Arginine and lysine make awkward partners for a binder, because each carries a charged tip on a long, flexible, partly greasy stem. The site considered here, on a copper-binding protein from Alcaligenaceae, spreads such residues across a surface made mostly of β-strands, alongside threonines and aliphatic side chains. Whatever covers it has to replace the water around those charges while also fitting their nonpolar neighbours. The binder is a nanobody of 124 residues. Every structure here is a model, and each verdict on binding is a prediction drawn from the modelled interface, with nothing measured.

The target sequence is: MKHSGVKKWAARGAALILATAAAVAAAAPSKPVEGEVRRIDVAAGTITLKHGPIPELELPAITLVYQVRDAGLVADVKPGDKVRFSADRIDGQYTLISITR

The starting nanobody is: DVQLVESGGGLVQPGGSLRLSCAYSGSISGIIDMDWYRQAPGKERELVAGIQIDSRTGADSTNYADSVKGRFTISRDSAKNTVYLQMNSLKPEDTAVYYCNALRLSGNVVTDYWGQGTQVTVSS

Folding the sequences together gives this model.
């Protein structure tokens, strides 16, 4: 009796964790790309980035407005900064995922 | 298309002043930023000063590179479609070609427009 109860719970928990980890890895944002910060609009929650092609997003070399869902991501960047960033398309919107100087 | 024409560059002694002008024309609705950049020989182009225009209110916000704060002032006169860069207390390190830049938003795509540049030389 002790073996069947513990086995059921452990097996379900482990399988869910592994499946979740695999799904996250498969849905990763773009690889980091080089860009230049052209504008930050705090009130609108956006950042404008000039960058080369991002094939994962089907973008050519372009300057594009990105949504910023975490204002902390852009707290230390300003217009004119050369950066590396990653982005994703979330709910139909180009969205900043990470950015570093 | 947006056309940008810089003027006001020249040769000046250290400690002197110059005022650069950038006249803009064409399809100017949708401009969200007007900036001054500079490029010294052998260096990358760098932002000097910028005006961000709030699309709802038309209010201007300004930013400056640390190296020019307190010496340079960016402004615009929308009636004349002109952006200015007042440069005071000029130093030899300010020697560069100065470029006007405009950012125009259409949808979520931003297009850069650049002037041809104006030379500023600070030398004794």
């Amino acid at each position: 009796m002790k073996h069947s109860g513990v086995k059921k719970w452990a097996a379900r928990g482990a399988a869910l964790i592994l499946a979740t980890a695999a799904a996250v890895a498969a849905a990763a944002p773009s690889k980091p790309v080089e860009g230049e910060v052209r504008r930050i609009d705090v009130a609108a929650g956006t950042i404008t980035l000039k960058h080369g092609p991002i094939p994962e997003l089907e973008l050519p070399a372009i300057t594009l407005v990105y949504q910023v869902r975490d204002a902390g991501l852009v707290a230390d960047v300003k217009p004119g900064d050369k950066v590396r960033f990653s982005a994703d398309r979330i709910d139909g919107q180009y969205t900043l995922i990470s950015i570093t100087r | 298309d947006v056309q940008l024409v810089e003027s006001g560059g020249g040769l000046v002694q250290p400690g002197g002043s110059l005022r650069l002008s950038c006249a803009y024309s064409g399809s100017i609705s949708g401009i969200i930023d007007m900036d001054w950049y500079r490029q010294a020989p052998g260096k990358e182009r760098e932002l000097v000063a910028g005006i961000q225009i709030d699309s709802r209110t038309g209010a201007d916000s300004t930013n400056y590179a640390d190296s020019v704060k307190g010496r340079f002032t960016i402004s615009r006169d929308s009636a004349k479609n002109t952006v200015y860069l007042q440069m005071n207390s000029l130093k030899p390190e300010d020697t560069a070609v100065y470029y006007c830049n405009a950012l125009r938003l259409s949808g979520n795509v931003v297009t850069d427009y650049w002037g041809q540049g104006t030379q500023v030389t600070v030398s004794s």

Residues are numbered sequentially along each chain, with no antibody numbering scheme. In the starting model, the binder's CDR1 meets target Arg39 through Ile32 and Asp33. Framework Tyr37 and the CDR3 residues Asn101, Leu103 and Asp112 surround target Arg38, while binder residues 108 to 110 run alongside the target strand from Ile62 to Val65. Each design is built on the incumbent, the leading sequence at that point, and is compared with it. Mutations are always in the binder, and they carry forward only when the design becomes the new incumbent.

Phenylalanine in place of Asn108 is expected to leave affinity about the same. This CDR3 residue forms a main-chain hydrogen bond with target Val65 both before and after the mutation. Such a bond needs no particular side chain, and the ring finds no steady contact of its own, so Asn108 stays.

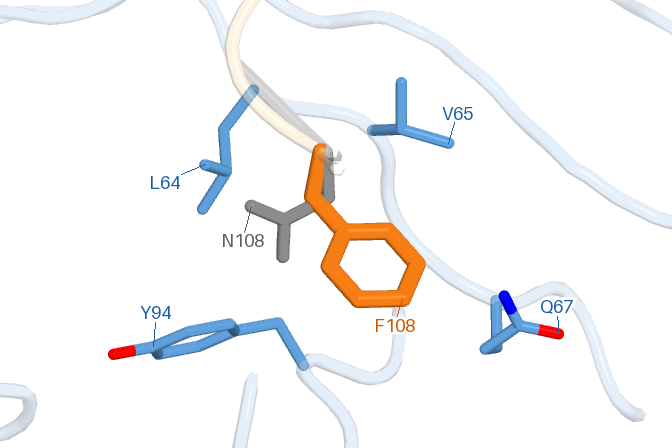
Phenylalanine in place of Asn108, near target Leu64, Val65, Gln67 and Tyr94, with the old side chain gray, the new one orange and target residues blue. The close-ups each come from a single predicted structure, whose polar contacts are dashed; some don't hold up in repeat predictions, and the text doesn't count them.

Glutamate in place of Leu103 is expected to reduce affinity sharply. The leucine lies against target Arg38, whereas the mutant cannot be placed on the target with confidence. An acid beside an arginine looks attractive on paper, but this position probably supplies a fitted nonpolar surface, which a carboxylate cannot replace.

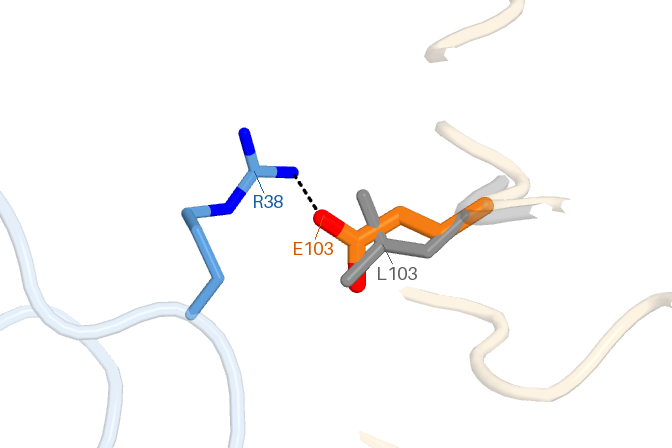
Glutamate in place of Leu103, with target Arg38.

With asparagine in place of Thr111, no real change in affinity is expected. Neither side chain makes a lasting contact with the target, although the residues on either side do. Neighbouring side chains in an extended strand point opposite ways, so this one probably faces away. The incumbent is unchanged.

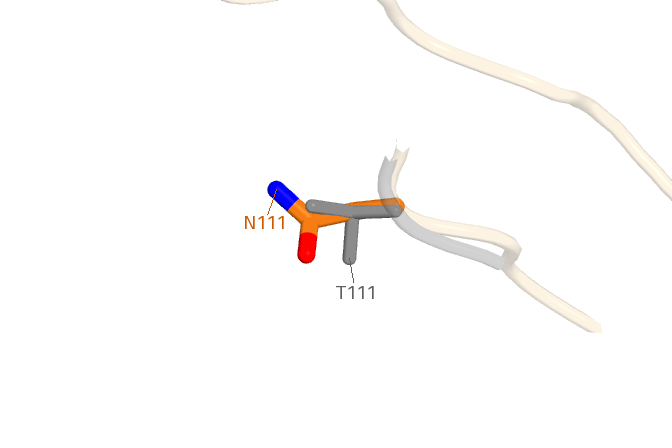
Asparagine in place of Thr111, with no target residue near enough to draw.

Tryptophan in place of Asn101 brings a large expected reduction in affinity. The small CDR3 amide hydrogen-bonds to target Arg38, and the mutant yields no reliable model of the complex. Tryptophan can stack well on arginine when it has room, but here it gives up a hydrogen-bond acceptor and probably crowds an already enclosed space.

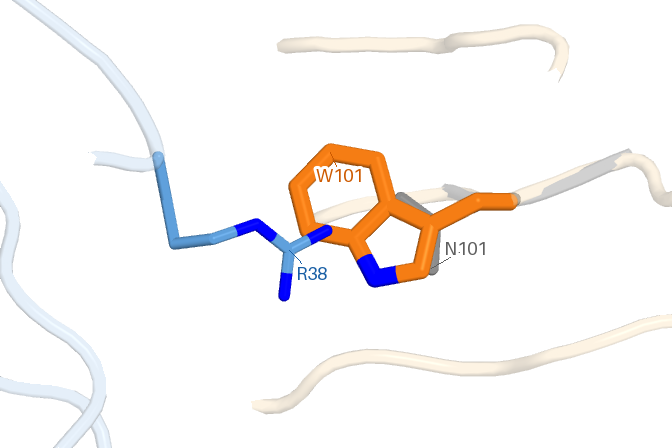
Tryptophan in place of Asn101, laid onto the earlier design's pose beside target Arg38.

Tyrosine in place of Val110 is expected to reduce affinity. The valine rests on target Thr48 and Thr63 and pairs its backbone with that of Thr63. Tyrosine still touches the threonines and reaches Val65 too, but the backbone bond disappears. So do the main-chain bond from binder Asn108 to target Val65 and the contact of binder Val109 with target Ile62. The larger ring seems to lever CDR3 off the strand, costing more than it adds.

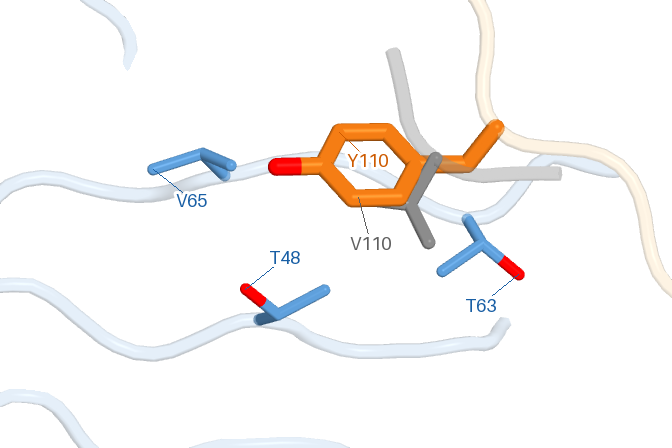
Tyrosine in place of Val110, with target Thr48, Thr63 and Val65.

For leucine in place of Ile32, the expectation is reduced affinity. Both isomers lie against target Arg39 and hydrogen-bond to it through their main chain, and binder Asn108 even gains a hydrogen bond to the backbone of target Val65. The contacts do not explain the loss, though isoleucine's branching close to the backbone may suit the shape of CDR1 better.

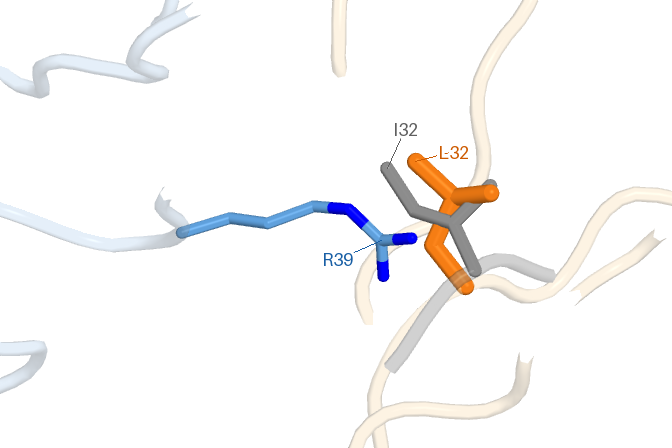
Leucine in place of Ile32, with target Arg39.

Tryptophan in place of Asp112 is expected to reduce affinity greatly. The aspartate forms a salt bridge with target Arg38, and with tryptophan the binding arrangement becomes uncertain. The mutation removes the charge and adds a large, rigid ring at once, and this design alone cannot say which matters more.

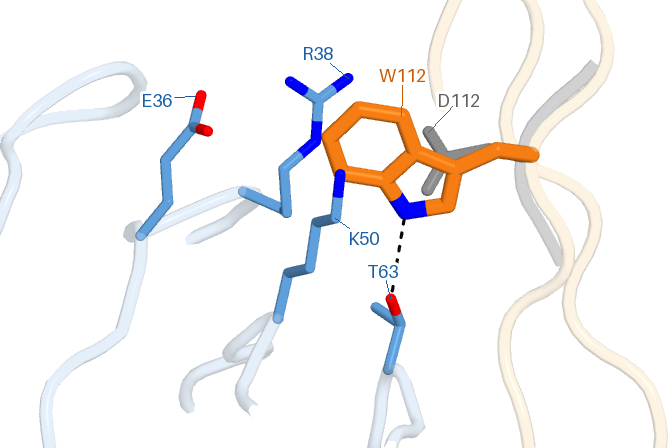
Tryptophan in place of Asp112, with target Glu36, Arg38, Lys50 and Thr63.

Threonine in place of Asp112 is also expected to reduce affinity, though less severely. The salt bridge gives way to glancing contact with target Arg38 and Thr63. Threonine appears small enough to fit, yet too short to offer much surface in exchange for the lost charge.

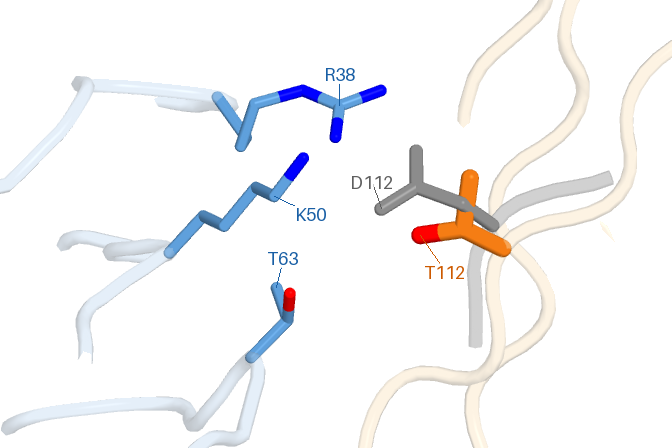
Threonine in place of Asp112, with target Arg38, Lys50 and Thr63.

Isoleucine in place of Asn108 is expected to enhance affinity, and this design becomes the incumbent. The main-chain bond to target Val65 remains, and the side chain now nestles against target Leu64 and Tyr94, which asparagine did not engage. Phenylalanine gained nothing at this position, so hydrophobicity alone is an unlikely explanation. A compact, β-branched residue favours an extended backbone and probably fits this patch more closely.

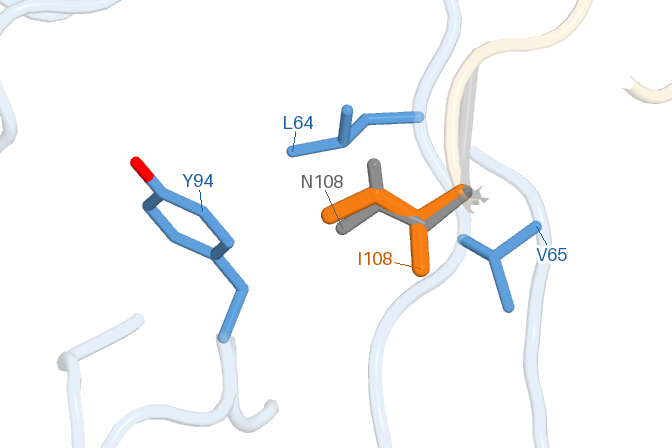
Isoleucine in place of Asn108, with target Leu64, Val65 and Tyr94.

A steep reduction in affinity is expected from phenylalanine in place of Leu103. The ring still lies against target Arg38, but a hydrogen bond that the incumbent makes from framework Tyr37 to target Glu36 is lost. The extra bulk may disturb the residues gathered around the arginine, which suggests that the shape of the contact matters as much as its presence.

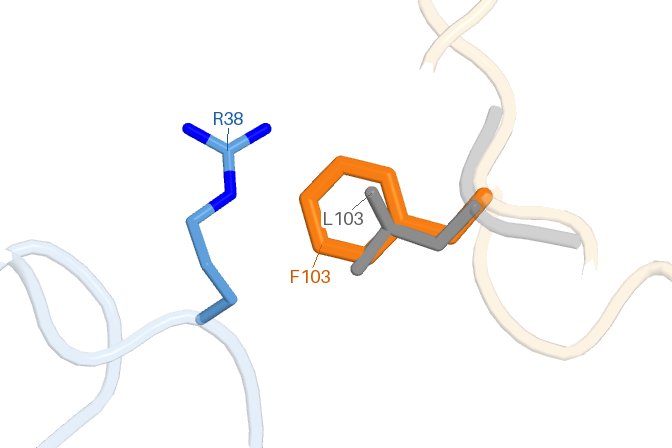
Phenylalanine in place of Leu103, with target Arg38.

Serine in place of Gly30 is expected to enhance affinity, and it joins Ile108 in the incumbent. Neither residue has a steady contact with the target, so the contacts leave the gain unexplained. Serine allows fewer backbone conformations than glycine and may steady CDR1 just ahead of the residues that meet target Arg39.

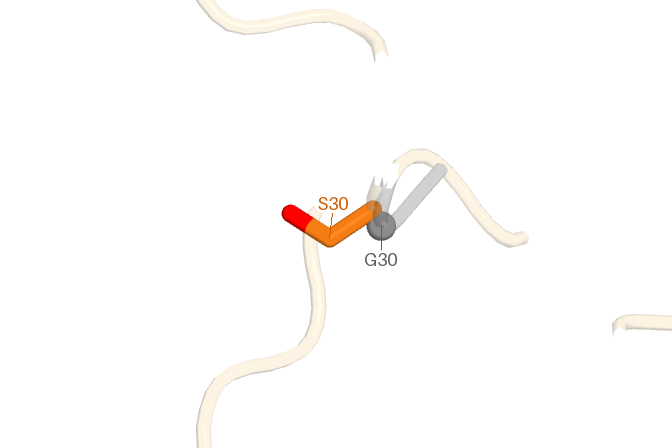
Serine in place of Gly30, with no target residue near enough to draw.

Leucine in place of Asp112 is expected to enhance affinity, and it passes into the incumbent. The salt bridge is gone, but leucine lies against target Arg38, Lys50 and Thr63, and binder Tyr37 gains close contact with Arg38. The stems of arginine and lysine are hydrocarbon, so a nonpolar partner can suit them. Leucine plausibly fills a space that threonine underfills and tryptophan overfills.

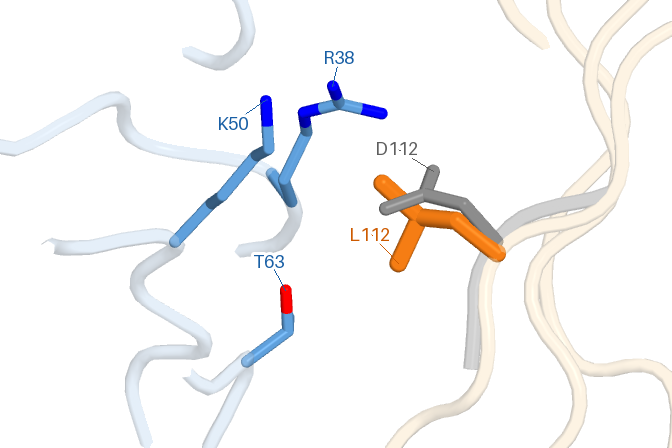
Leucine in place of Asp112, with target Arg38, Lys50 and Thr63.

With asparagine in place of Asp33, affinity is expected to fall a long way. The CDR1 aspartate forms a salt bridge with target Arg39, and its neutral counterpart gives no dependable model of the complex. Since position 112 now holds leucine, the binder has lost both of the acids that faced the target's arginines, which may leave too little charge attraction to anchor it.

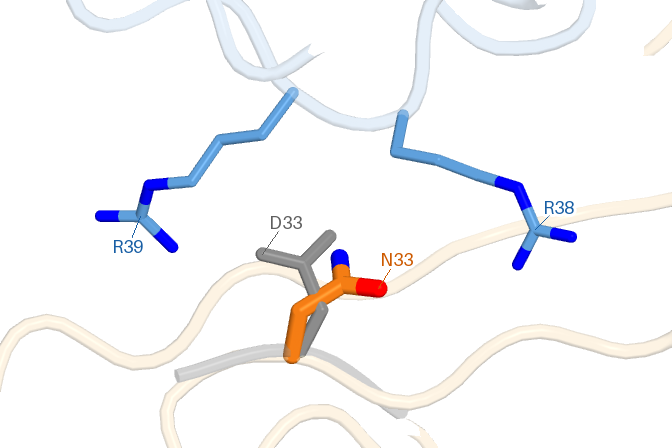
Asparagine in place of Asp33, laid onto the earlier design's pose beside target Arg38 and Arg39.

Asparagine in place of Asp33, together with aspartate in place of Leu112, is expected to enhance affinity, and the pair carries forward. Asn33 exchanges the salt bridge to target Arg39 for a hydrogen bond. Asp112 replaces leucine's nonpolar contacts with salt bridges to target Arg38 and Lys50, while binder Tyr37 loses its added contact with Arg38. This design differs from the previous one only at position 112, so the restored aspartate is what makes Asn33 workable. Asn33 in turn is the only difference from the earlier incumbent that had aspartate at both positions, which it surpasses in predicted affinity. The value of each residue thus appears to depend on the other.

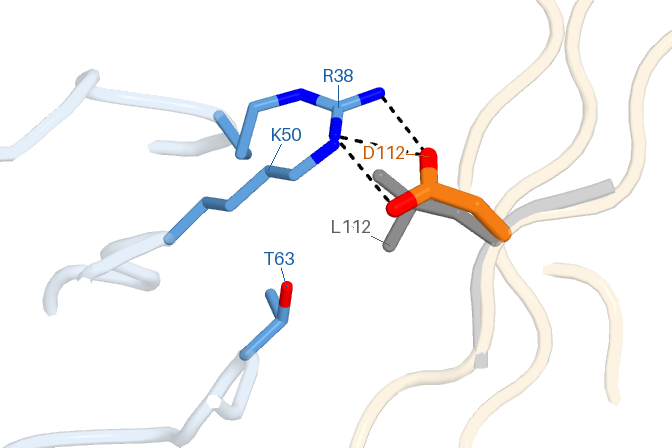
Aspartate in place of Leu112, with target Arg38, Lys50 and Thr63.

Tryptophan in place of Asn33, combined with phenylalanine in place of Ile108, is expected to reduce affinity heavily. The incumbent uses Asn33 to hydrogen-bond to target Arg39, and Ile108 to contact target Leu64 and Tyr94 and pair with Val65. The double mutant has no trustworthy placement. Phenylalanine was tolerated at 108 earlier, which casts suspicion on the tryptophan, but it now displaces a useful isoleucine and the blame cannot be divided.

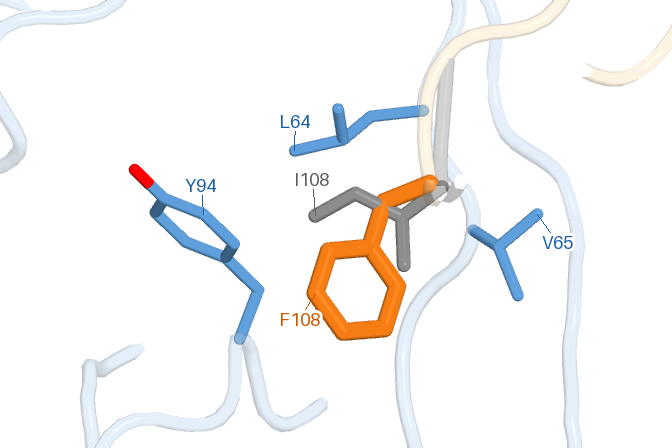
Phenylalanine in place of Ile108, with target Leu64, Val65 and Tyr94.

Isoleucine in place of Leu103 carries a large expected reduction in affinity. Contact with target Arg38 persists and binder Ile108 gains contact with target Val65, but binder Asp112 loses its salt bridge to target Lys50. Moving a branch by one carbon may be enough to shift this cluster. Taken with glutamate and phenylalanine, the result suggests that the position needs leucine's particular shape.

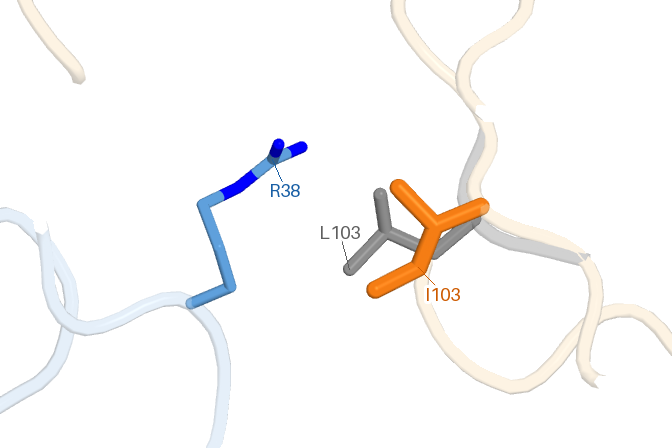
Isoleucine in place of Leu103, with target Arg38.

Asparagine in place of Asp112 is expected to reduce affinity drastically. The aspartate bridges to target Arg38 and Lys50, whereas the amide leaves the modelled position of the binder in doubt. The two side chains are nearly the same size, so charge is the likely cause. As in the design pairing Asn33 with Leu112, neither position now carries an acid.

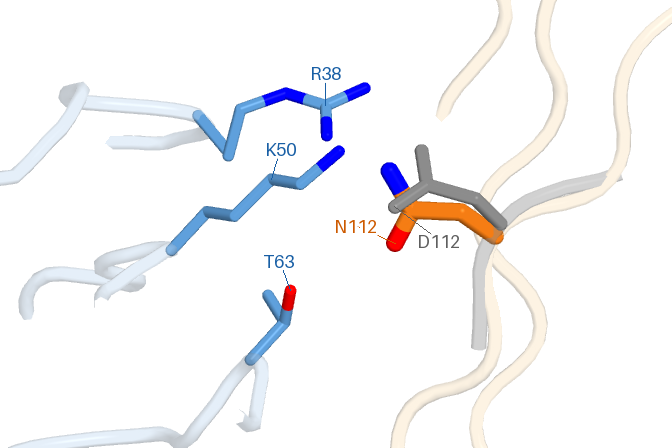
Asparagine in place of Asp112, laid onto the earlier design's pose beside target Arg38, Lys50 and Thr63.

Reduced affinity is expected for arginine in place of Ile32. The main-chain hydrogen bond to target Arg39 survives, but the side-chain contact with it is lost, and a new contact between binder Ile108 and target Val65 does not compensate. Like charges may repel, although neutral leucine also fell short here, so losing isoleucine's shape probably contributes. Ile32 stays.

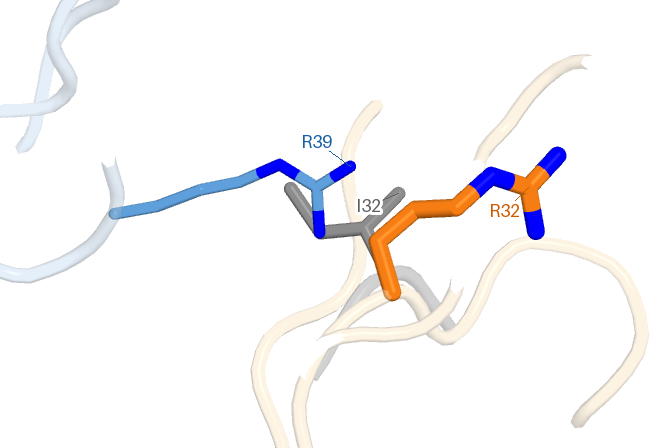
Arginine in place of Ile32, with target Arg39.

The best design overall is the incumbent carrying serine in place of Gly30, asparagine in place of Asp33 and isoleucine in place of Asn108, with Asp112 as it was at the start. Its interface is modelled with confidence, and its expected affinity is far higher than that of the starting nanobody.

Its sequence is: DVQLVESGGGLVQPGGSLRLSCAYSGSISSIINMDWYRQAPGKERELVAGIQIDSRTGADSTNYADSVKGRFTISRDSAKNTVYLQMNSLKPEDTAVYYCNALRLSGIVVTDYWGQGTQVTVSS

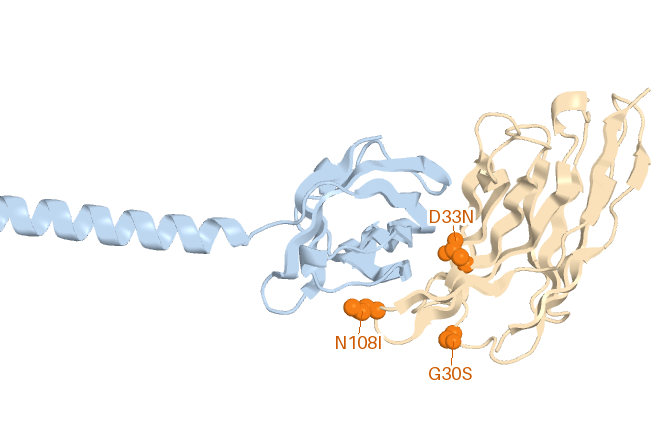
The whole final complex, with the target pale blue, the binder pale orange and the side chains that differ from the start shown as orange spheres.

The predictions favour a binder that closely surrounds target Arg38, with a small hydrogen-bonding residue at 101, leucine at 103 and an aspartate at 112 that also reaches target Lys50. Leucine is a workable alternative at 112, but only in the design that keeps Asp33. At target Arg39 they favour isoleucine at 32 and, provided Asp112 is present, asparagine at 33, with serine at 30 helping for reasons the contacts do not show. Along the target strand from Ile62 to Val65, they favour backbone pairing supported by compact β-branched side chains: valine at 110, and isoleucine at 108 to meet target Leu64 and Tyr94.

The final model also uses binder Tyr37 at target Glu36 and Arg38, Glu44 at Lys82, Leu47 and Asn63 near Pro79, Gln52 and Ile53 at Arg39, and Val109 at Ile62, but these positions remain untested. The predictions argue against large aromatics at binder positions 101, 103, 110 and 112, against assuming that leucine and isoleucine are interchangeable, and against leaving both 33 and 112 without an acid.